# Nanobody variants against a Trichosporonaceae thioesterase domain-containing protein

Target, a thioesterase domain-containing protein from Trichosporonaceae: MATETEQRQQQDTATDSRTRTMVPAVEEDTVLLARWLRRMPFAGDTFASSCRAIEAEPLPPINAKGGRDAEGWTAVYEVTVKPEWVNGMGGLHGAAAAWIVDMFTNTSINRLATDTWNPWGPSINIEMNYYAPAMIGTRLRVETVIERMGASISTCRCLISDATTGRRVAGGMHTTMRPAGRKHNPNILLLPERKKPFAKL

Starting nanobody, numbered sequentially along the chain: EVQLVESGGGLVQAGGSLRLSCAASGSISSNDDMGWYRQAPGKQRVVVASILGGKFILYSNSVKGRFTISRDNAKNTVYLQMNSLKPEDTAVYYCWLDTLNWQEYWGQGTQVTVSS

This is the structural model for those sequences.
């Protein structure tokens, strides 16, 4: 018990004390994010209209199995609360927060995919915690961290906070499972080093 | 198959204006995404402006307030009105289209040169 708690705290401390080399997003990353989100038939347009890519760690290298050792990989996005996302009290609706967790963790999973490996699939679990309201116009910092990304199961953590104050708004854990027999989906969100065409000079 | 043809580039003095046009032909939907990228000598191609699904507009910070993207869905043509041009805007400007099925198309590019 104490040893497990101490190891968990050391892992958390190592993650917190880790000097992440976070790569700031370029403006094309926001275009790619918006293209991805607007293709979601459920609410994609409204969230795409408000999104920005902020930063992410460099992609882990492709491993010998054709995937990536992605545990701990962190990406940060931003959305600003729109009127159509609020509940009857004028704060961010719990379902909208769940949508953010669902889609932005899926975004991070798909950014890590390779030509032969993408464990993305239907959600089998979304767990949400709600900490504070976020009113219309609040800039939300959306931080995703890959907890596990195996052959067909992915678990990704997401924290939503006020980008100005740092106050926690909501958080969640999203688990997906690629169905047996389904081919890996192609990587739809290409990072600059993989998809962006280089103009020949 | 889609083809994109840019026009409207040229030489202009700083402070001047240009209007770029890009006509798209082929199997095109008004819900496809269109936009403009530019590539300065020795640099990567970067986004300038995009109009996603004909209604959601994004601008790079370097051009906000100076450039305006618009789209004529009847003609499948996207425009870039470039005002208050600066020497830093000198680049080859590329029209870009992305279908909802993730197929990308690029134009041949049109040179914009802004002299001081």
């Amino acid at each position: 018990m104490a040893t497990e708690t101490e190891q968990r705290q050391q892992q958390d401390t190592a993650t917190d004390s880790r000097t992440r080399t976070m790569v700031p997003a370029v403006e094309e990353d926001t275009v790619l994010l918006a293209r991805w989100l607007r293709r979601m038939p459920f609410a994609g347009d409204t969230f795409a209209s408000s999104c920005r890519a902020i930063e992410a760690e460099p992609l882990p290298p492709i491993n010998a199995k054709g995937g990536r050792d992605a545990e701990g990989w962190t990406a940060v996005y931003e959305v600003t609360v729109k009127p159509e996302w609020v509940n009857g009290m004028g704060g961010l609706h719990g379902a909208a927060a769940a949508w953010i967790v669902d889609m932005f963790t899926n975004t991070s999973i798909n950014r890590l995919a390779t030509d032969t490996w993408n464990p993305w699939g239907p959600s089998i679990n979304i767990e949400m915690n709600y900490y504070a309201p976020a009113m219309i116009g609040t800039r939300l910092r959306v931080e995703t961290v890959i907890e596990r990304m195996g052959a067909s199961i992915s678990t990704c953590r997401c924290l939503i906070s006020d980008a100005t104050t740092g106050r926690r708004v909501a958080g969640g854990m999203h688990t997906t499972m690629r169905p047996a027999g389904r081919k890996h989906n192609p990587n739809i969100l290409l990072l600059p080093e993989r998809k962006k065409p280089f103009a020949k000079l | 198959e889609v083809q994109l043809v840019e026009s409207g580039g040229g030489l202009v003095q700083a402070g001047g204006s240009l209007r770029l046009s890009c006509a798209a032909s082929g199997s095109i939907s008004s819900n496809d995404d269109m936009g403009w990228y530019r590539q300065a000598p020795g640099k990567q191609r970067v986004v300038v402006a995009s109009i996603l699904g004909g209604k959601f507009i994004l601008y790079s910070n370097s051009v906000k307030g100076r450039f305006t993207i618009s789209r004529d869905n009847a003609k499948n043509t996207v425009y870039l009105q470039m005002n208050s041009l600066k020497p830093e805007d000198t680049a080859v400007y590329y029209c870009w289209l992305d279908t909802l099925n993730w197929q990308e198309y690029w134009g041949q590019g049109t040179q914009v040169t802004v002299s001081s």

All structures and binding outcomes here were computed, not measured.

## 1. Threonine in place of Ser50

Benchmarked against the starting design, the Thr50 variant ranked higher for predicted binding. In CDR2, serine had only grazed target Val31, whereas threonine packed against it, a hydrophobic contact that its extra methyl group probably allowed. Nanobody Arg45 and Trp106 also gained contact with target Phe198. This variant became the parent.

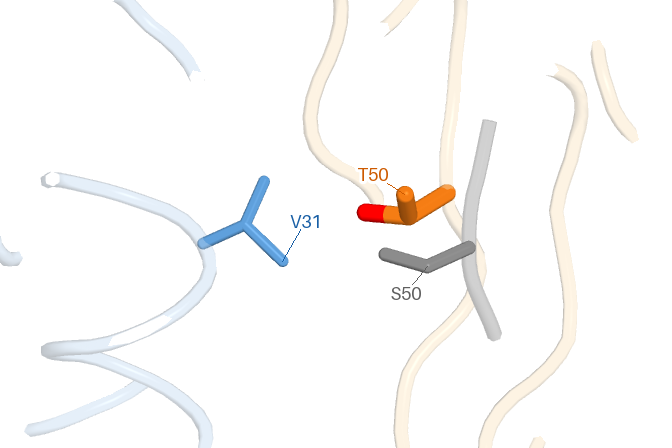
Threonine in place of Ser50 beside target Val31, with the old side chain gray, the new one orange and target residues blue, as in all close-ups. Only one of the repeated predictions is pictured each time, with dashes for its possible hydrogen bonds; some don't hold up in repeat predictions, and the text doesn't count them.

## 2. Serine in place of Lys55

Relative to the parent, this edit left the predicted association about the same. Lys55 in CDR2 had formed a salt bridge with target Asp45, while serine made no lasting contact. The bridge apparently contributed little, and the parent kept its lysine.

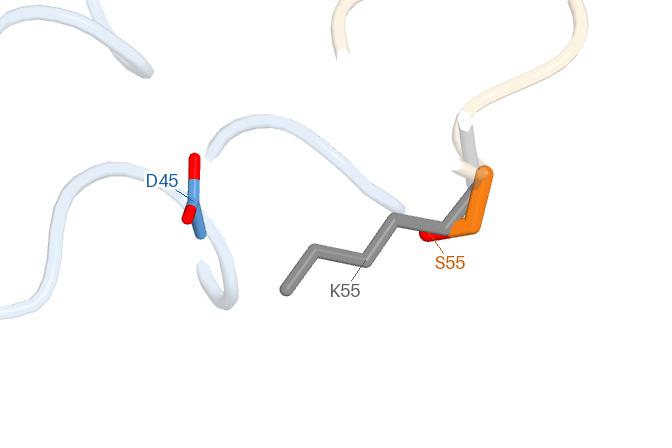
Serine in place of Lys55, shown with target Asp45.

## 3. Arginine in place of Asp33

For arginine at this CDR1 position, predicted binding was far lower. Asp33 had formed salt bridges with target Arg38 and Arg39, and the variant could not be docked with confidence. Reversing the charge presumably replaced attraction with repulsion, so aspartate stayed.

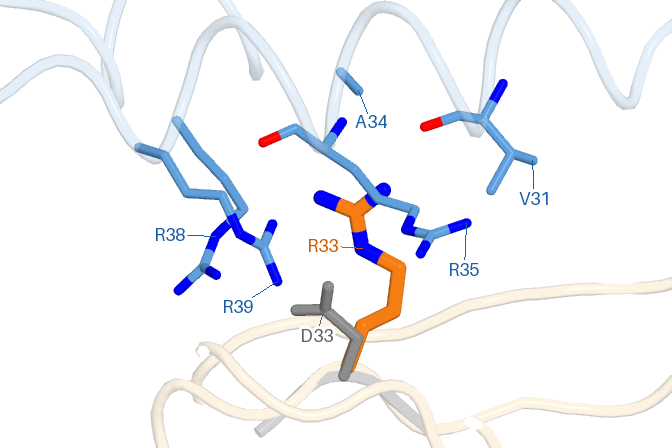
Arginine in place of Asp33, overlaid on the parent's pose near target Arg35, Arg38 and Arg39.

## 4. Glutamine in place of Trp102

The Gln102 variant ranked far below the parent for predicted binding. Trp102 in CDR3 had packed against target Arg39, and no reliable pose emerged without it. An indole ring offers arginine a broad, electron-rich face, which a small amide probably could not replace. Tryptophan was retained.

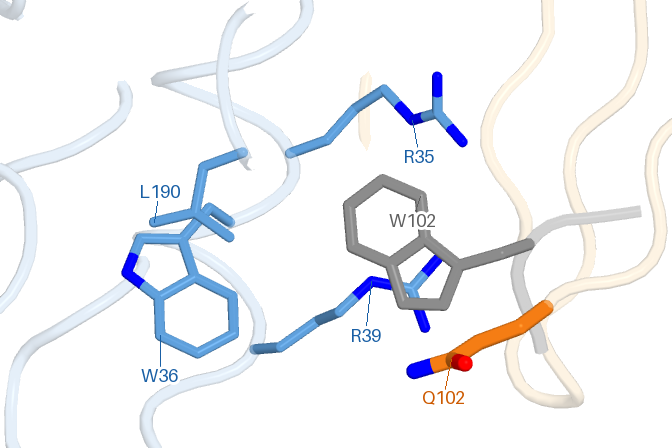
Glutamine in place of Trp102, shown with target Arg35, Trp36 and Arg39.

## 5. Glutamate in place of Phe56

Relative to the parent, glutamate greatly weakened the modelled association. Phe56 in CDR2 had rested against target Asp45 and Ser49, while the variant's placement was uncertain. The edit removed a nonpolar surface and put a negative charge near an aspartate, either of which could have hurt. It was dropped.

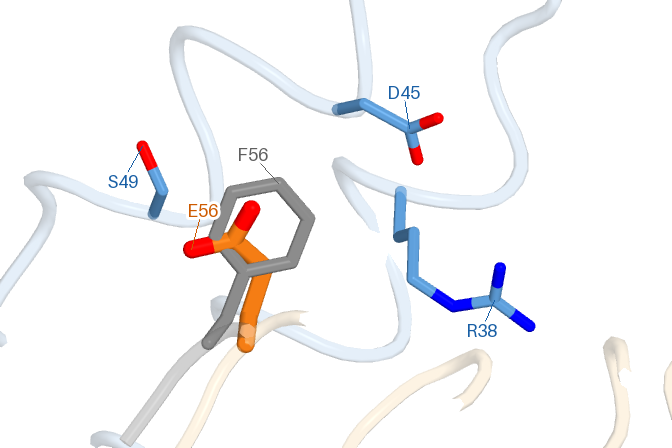
Glutamate in place of Phe56, shown with target Arg38, Asp45 and Ser49.

## 6. Glycine in place of Glu104

For glycine at this CDR3 position, predicted binding was higher. The salt bridge from Glu104 to target Arg35 disappeared, and glycine made no steady contact of its own. Elsewhere, nanobody Ser60 gained a hydrogen bond to target Glu27, while nanobody Arg45 lost its packing on target Phe198.

The local contacts did not explain the gain, although a more flexible CDR3 may have let the nanobody settle differently. This variant became the parent.

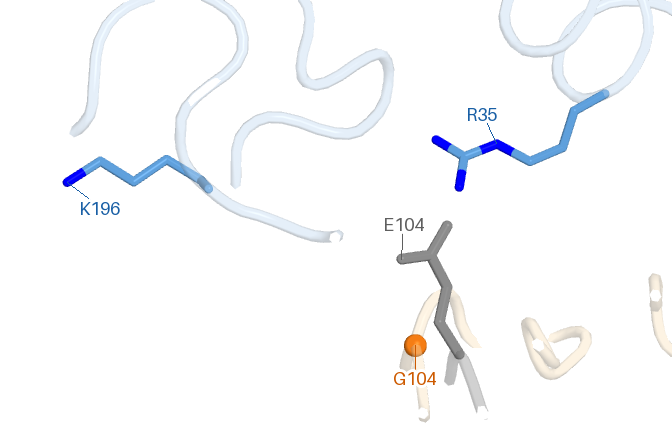
Glycine in place of Glu104, shown with target Arg35 and Lys196.

## 7. Lysine in place of Leu58

Benchmarked against the parent, the Lys58 variant ranked far lower for predicted binding. Leu58 in CDR2 had packed on target Val31, and lysine gave no trustworthy pose. Burying a charge against valine would cost it its water without offering a partner, a likely reason for the decline. Leucine stayed.

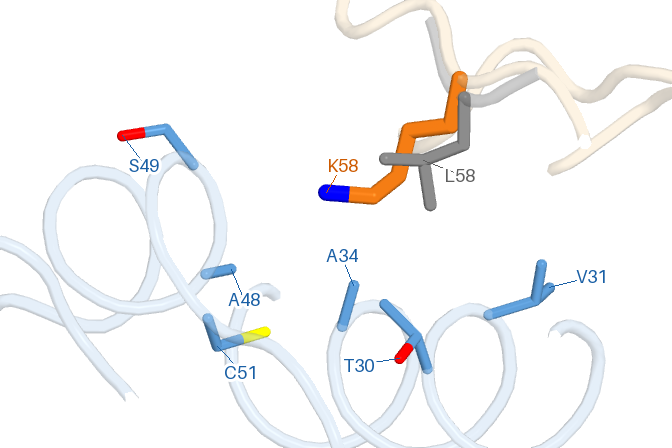
Lysine in place of Leu58, overlaid on the parent's pose near target Thr30, Val31 and Ala34.

## 8. Leucine in place of Phe56

Relative to the parent, leucine greatly strengthened the predicted association. Phenylalanine had lain against target Arg38, Asp45 and Ser49, whereas leucine packed on target Ala48 and Ser49. Nanobody Tyr37 also gained a hydrogen bond to target Glu28, and nanobody Leu100 came to rest on target Arg39.

Unlike glutamate, leucine kept the position nonpolar, and its smaller size may have fitted these short target side chains better than the ring did. This variant became the parent.

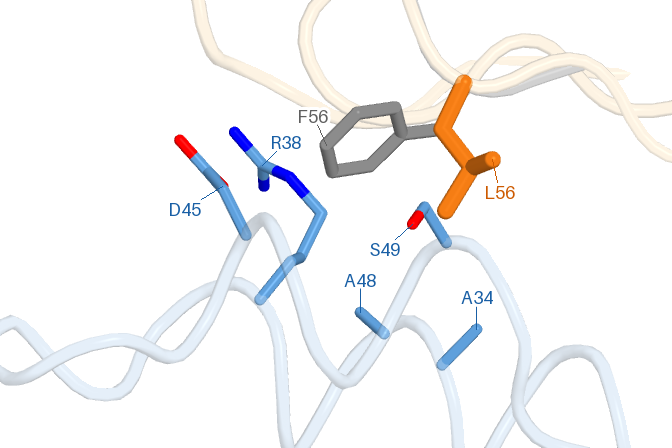
Leucine in place of Phe56, shown with target Arg38, Asp45, Ala48 and Ser49.

## 9. Isoleucine in place of Gly53

For isoleucine at this CDR2 position, computed binding was far lower. Glycine had scarcely reached target Arg38, and isoleucine packed against it. However, the nanobody lost its hydrogen bonds from Tyr37 to target Glu28 and from Ser60 to target Glu27, along with Leu100's packing on target Arg39. The branched side chain may have strained the loop or propped the surfaces apart. Glycine was kept.

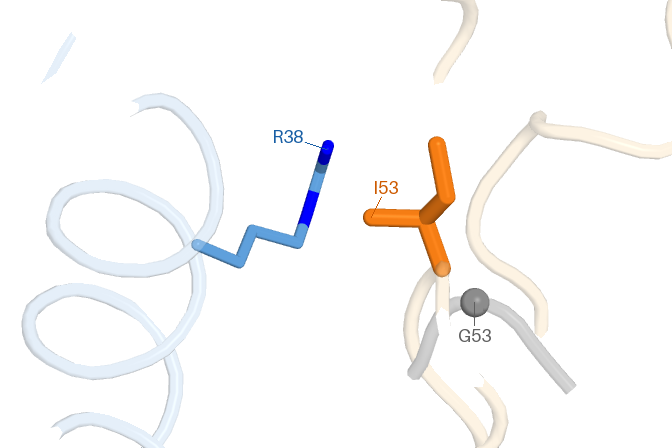
Isoleucine in place of Gly53, shown with target Arg38.

## 10. Lysine in place of Leu52

Against the parent, the Lys52 variant ranked much lower for predicted binding. Leu52 in CDR2 had packed on target Ala34, and the variant found no dependable pose. A positive charge was probably ill suited to a nonpolar spot close to target Arg35 and Arg38. The edit was not carried forward.

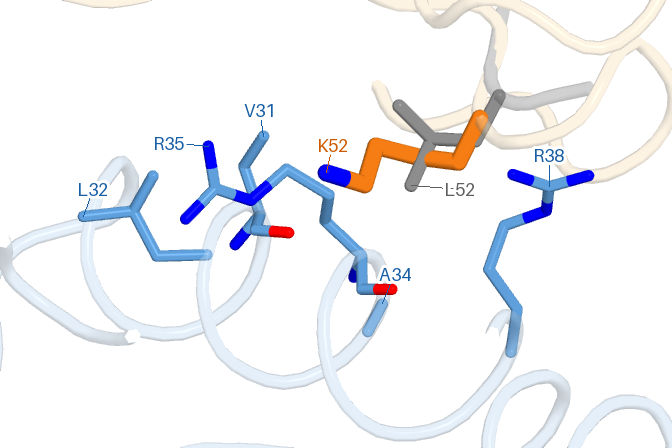
Lysine in place of Leu52, overlaid on the parent's pose near target Ala34, Arg35 and Arg38.

## 11. Leucine in place of Asp33

Relative to the parent, this edit sharply weakened the modelled association. Leucine could not form aspartate's salt bridges with target Arg38 and Arg39, and the complex was not confidently placed. Since a neutral residue also fared badly, as arginine had, the negative charge itself seemed to matter. Asp33 remained.

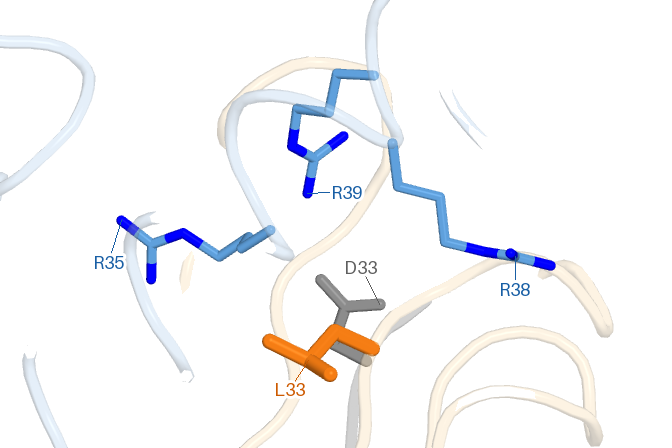
Leucine in place of Asp33, shown with target Arg35, Arg38 and Arg39.

## 12. Aspartate in place of Trp102

For aspartate here, predicted binding was far lower. In this parent, Trp102 had packed against target Arg35, Trp36, Arg39 and Ile188. Aspartate formed salt bridges with Arg35 and Arg39 instead, and the pose shifted.

Nanobody Asp33 gained a bridge to target Arg35, but nanobody Val47 left target Val31, and nanobody Asp98 lost its packing on Arg35 and its backbone hydrogen bond to Arg39. The added charge pairs apparently could not compensate for the lost packing, so tryptophan stayed.

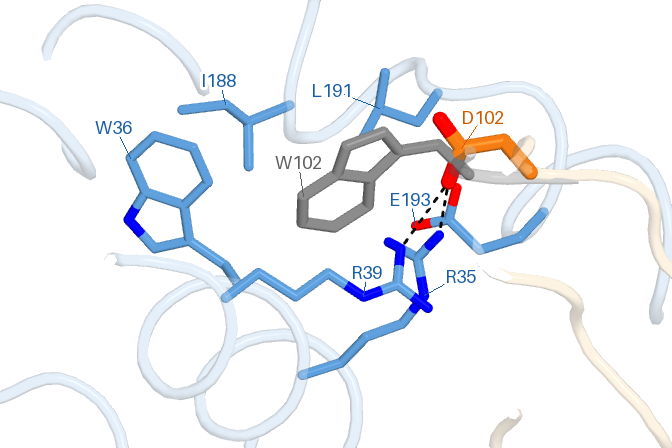
Aspartate in place of Trp102, shown with target Arg35, Trp36, Arg39 and Ile188.

## 13. Asparagine in place of Leu100

Benchmarked against the parent, the Asn100 variant ranked about equally for predicted binding. Leu100 in CDR3 had packed on target Arg39, while asparagine only brushed Arg38 and Arg39. That packing seemed dispensable, and the parent was unchanged.

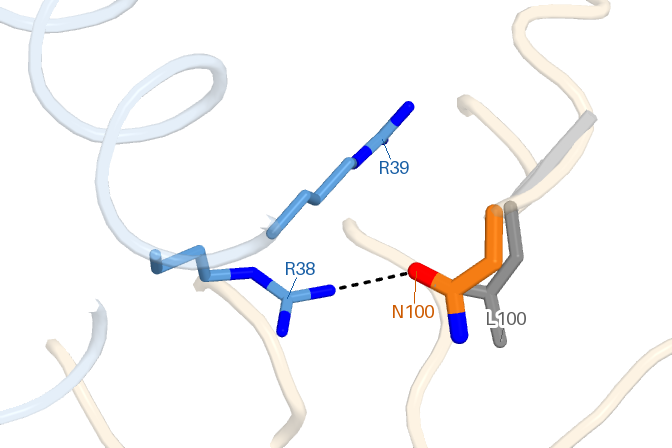
Asparagine in place of Leu100, shown with target Arg38 and Arg39.

## 14. Arginine in place of Leu56

Relative to the parent, arginine greatly weakened the predicted association. Leucine had packed on target Ala48 and Ser49. Arginine hydrogen-bonded to the backbone of target Ala48 and Cys51 and lay against target Ser49 and Ser50, but the pose moved.

Nanobody Leu58 and Asn61 gained packing on target Thr30 and Glu27, respectively, while nanobody Val47 lost target Val31 and Ser60 lost its hydrogen bond to Glu27. Accommodating the long, charged side chain may have pulled the interface out of register. Leucine was retained.

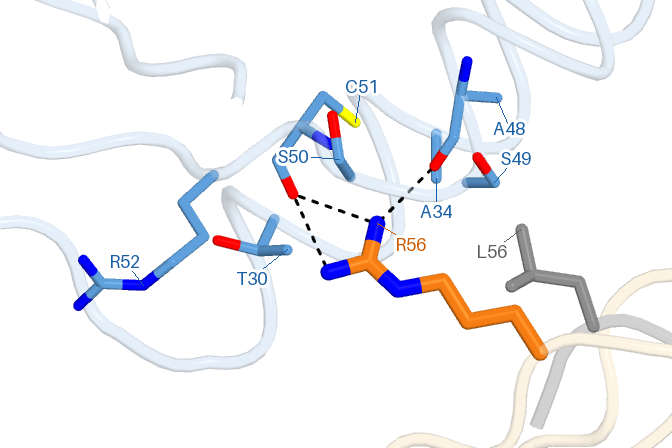
Arginine in place of Leu56, shown with target Ala48, Ser49, Ser50 and Cys51.

## 15. Lysine in place of Trp102

For lysine here, computed binding was far lower. No convincing pose replaced the one in which tryptophan packed on target Arg35, Trp36, Arg39 and Ile188. Charge repulsion may have contributed, but neutral, negative and positive replacements had all fared badly, pointing to loss of the large ring as the shared cause. Trp102 stayed.

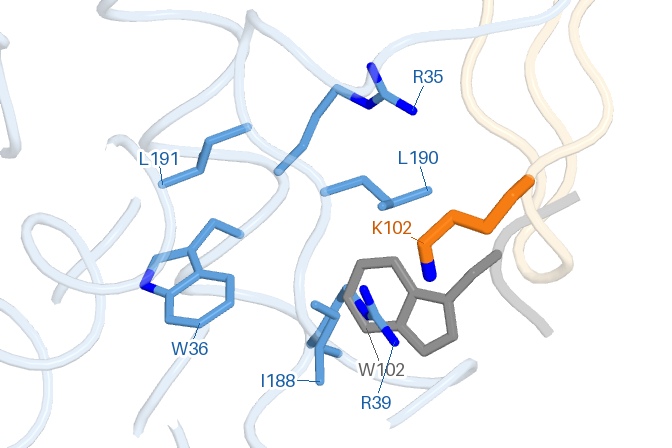
Lysine in place of Trp102, shown with target Arg35, Trp36, Arg39 and Ile188.

## 16. Tyrosine in place of Leu100

The Tyr100 variant ranked about level with the parent for predicted binding. Tyrosine packed on target Arg39, as leucine had. With aliphatic, polar and aromatic residues performing alike, this position appeared tolerant. The parent kept Leu100.

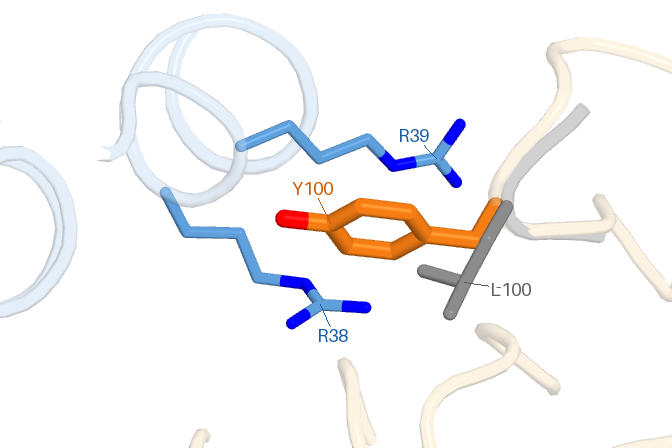
Tyrosine in place of Leu100, shown with target Arg38 and Arg39.

## Final design and the target's preferences

The best design carried threonine in place of Ser50, leucine in place of Phe56 and glycine in place of Glu104. It ranked far above the start for predicted binding, with a confidently modelled interface.

Final sequence: EVQLVESGGGLVQAGGSLRLSCAASGSISSNDDMGWYRQAPGKQRVVVATILGGKLILYSNSVKGRFTISRDNAKNTVYLQMNSLKPEDTAVYYCWLDTLNWQGYWGQGTQVTVSS

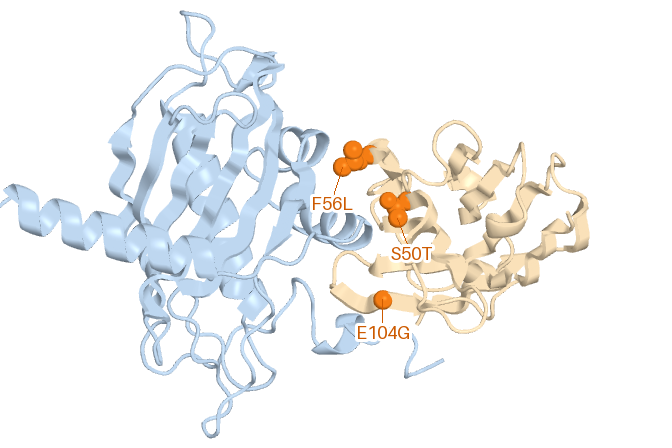
The whole final complex, with the target pale blue, the nanobody pale orange and side chains that differ from the start as orange spheres.

At the target's helical patch of Arg35, Arg38 and Arg39, the predictions favored both negative charge and aromatic packing, each in its own place. Nanobody Asp33 supplied charge, and Trp102 supplied a broad ring that also reached target Trp36 and Ile188. Nanobody Asp98 bridged to target Arg35 and Arg39, though it was never varied.

On the neighboring surface, the predictions favored uncharged, moderately sized nanobody side chains: Thr50 and Leu58 on target Val31, Leu52 on Ala34, and Leu56 on Ala48 and Ser49. Hydrogen bonds from the framework to target Glu27 and Glu28 accompanied the gains, but the residues making them were not edited.

Nanobody positions 55 and 100 tolerated the edits tried, and position 104 did better as glycine than with its salt bridge. The predictions argued against replacing Asp33 or Trp102, putting charge at 52, 56 or 58, and adding bulk at Gly53. They also disfavored new local contacts that came at the expense of the fit across the rest of the interface.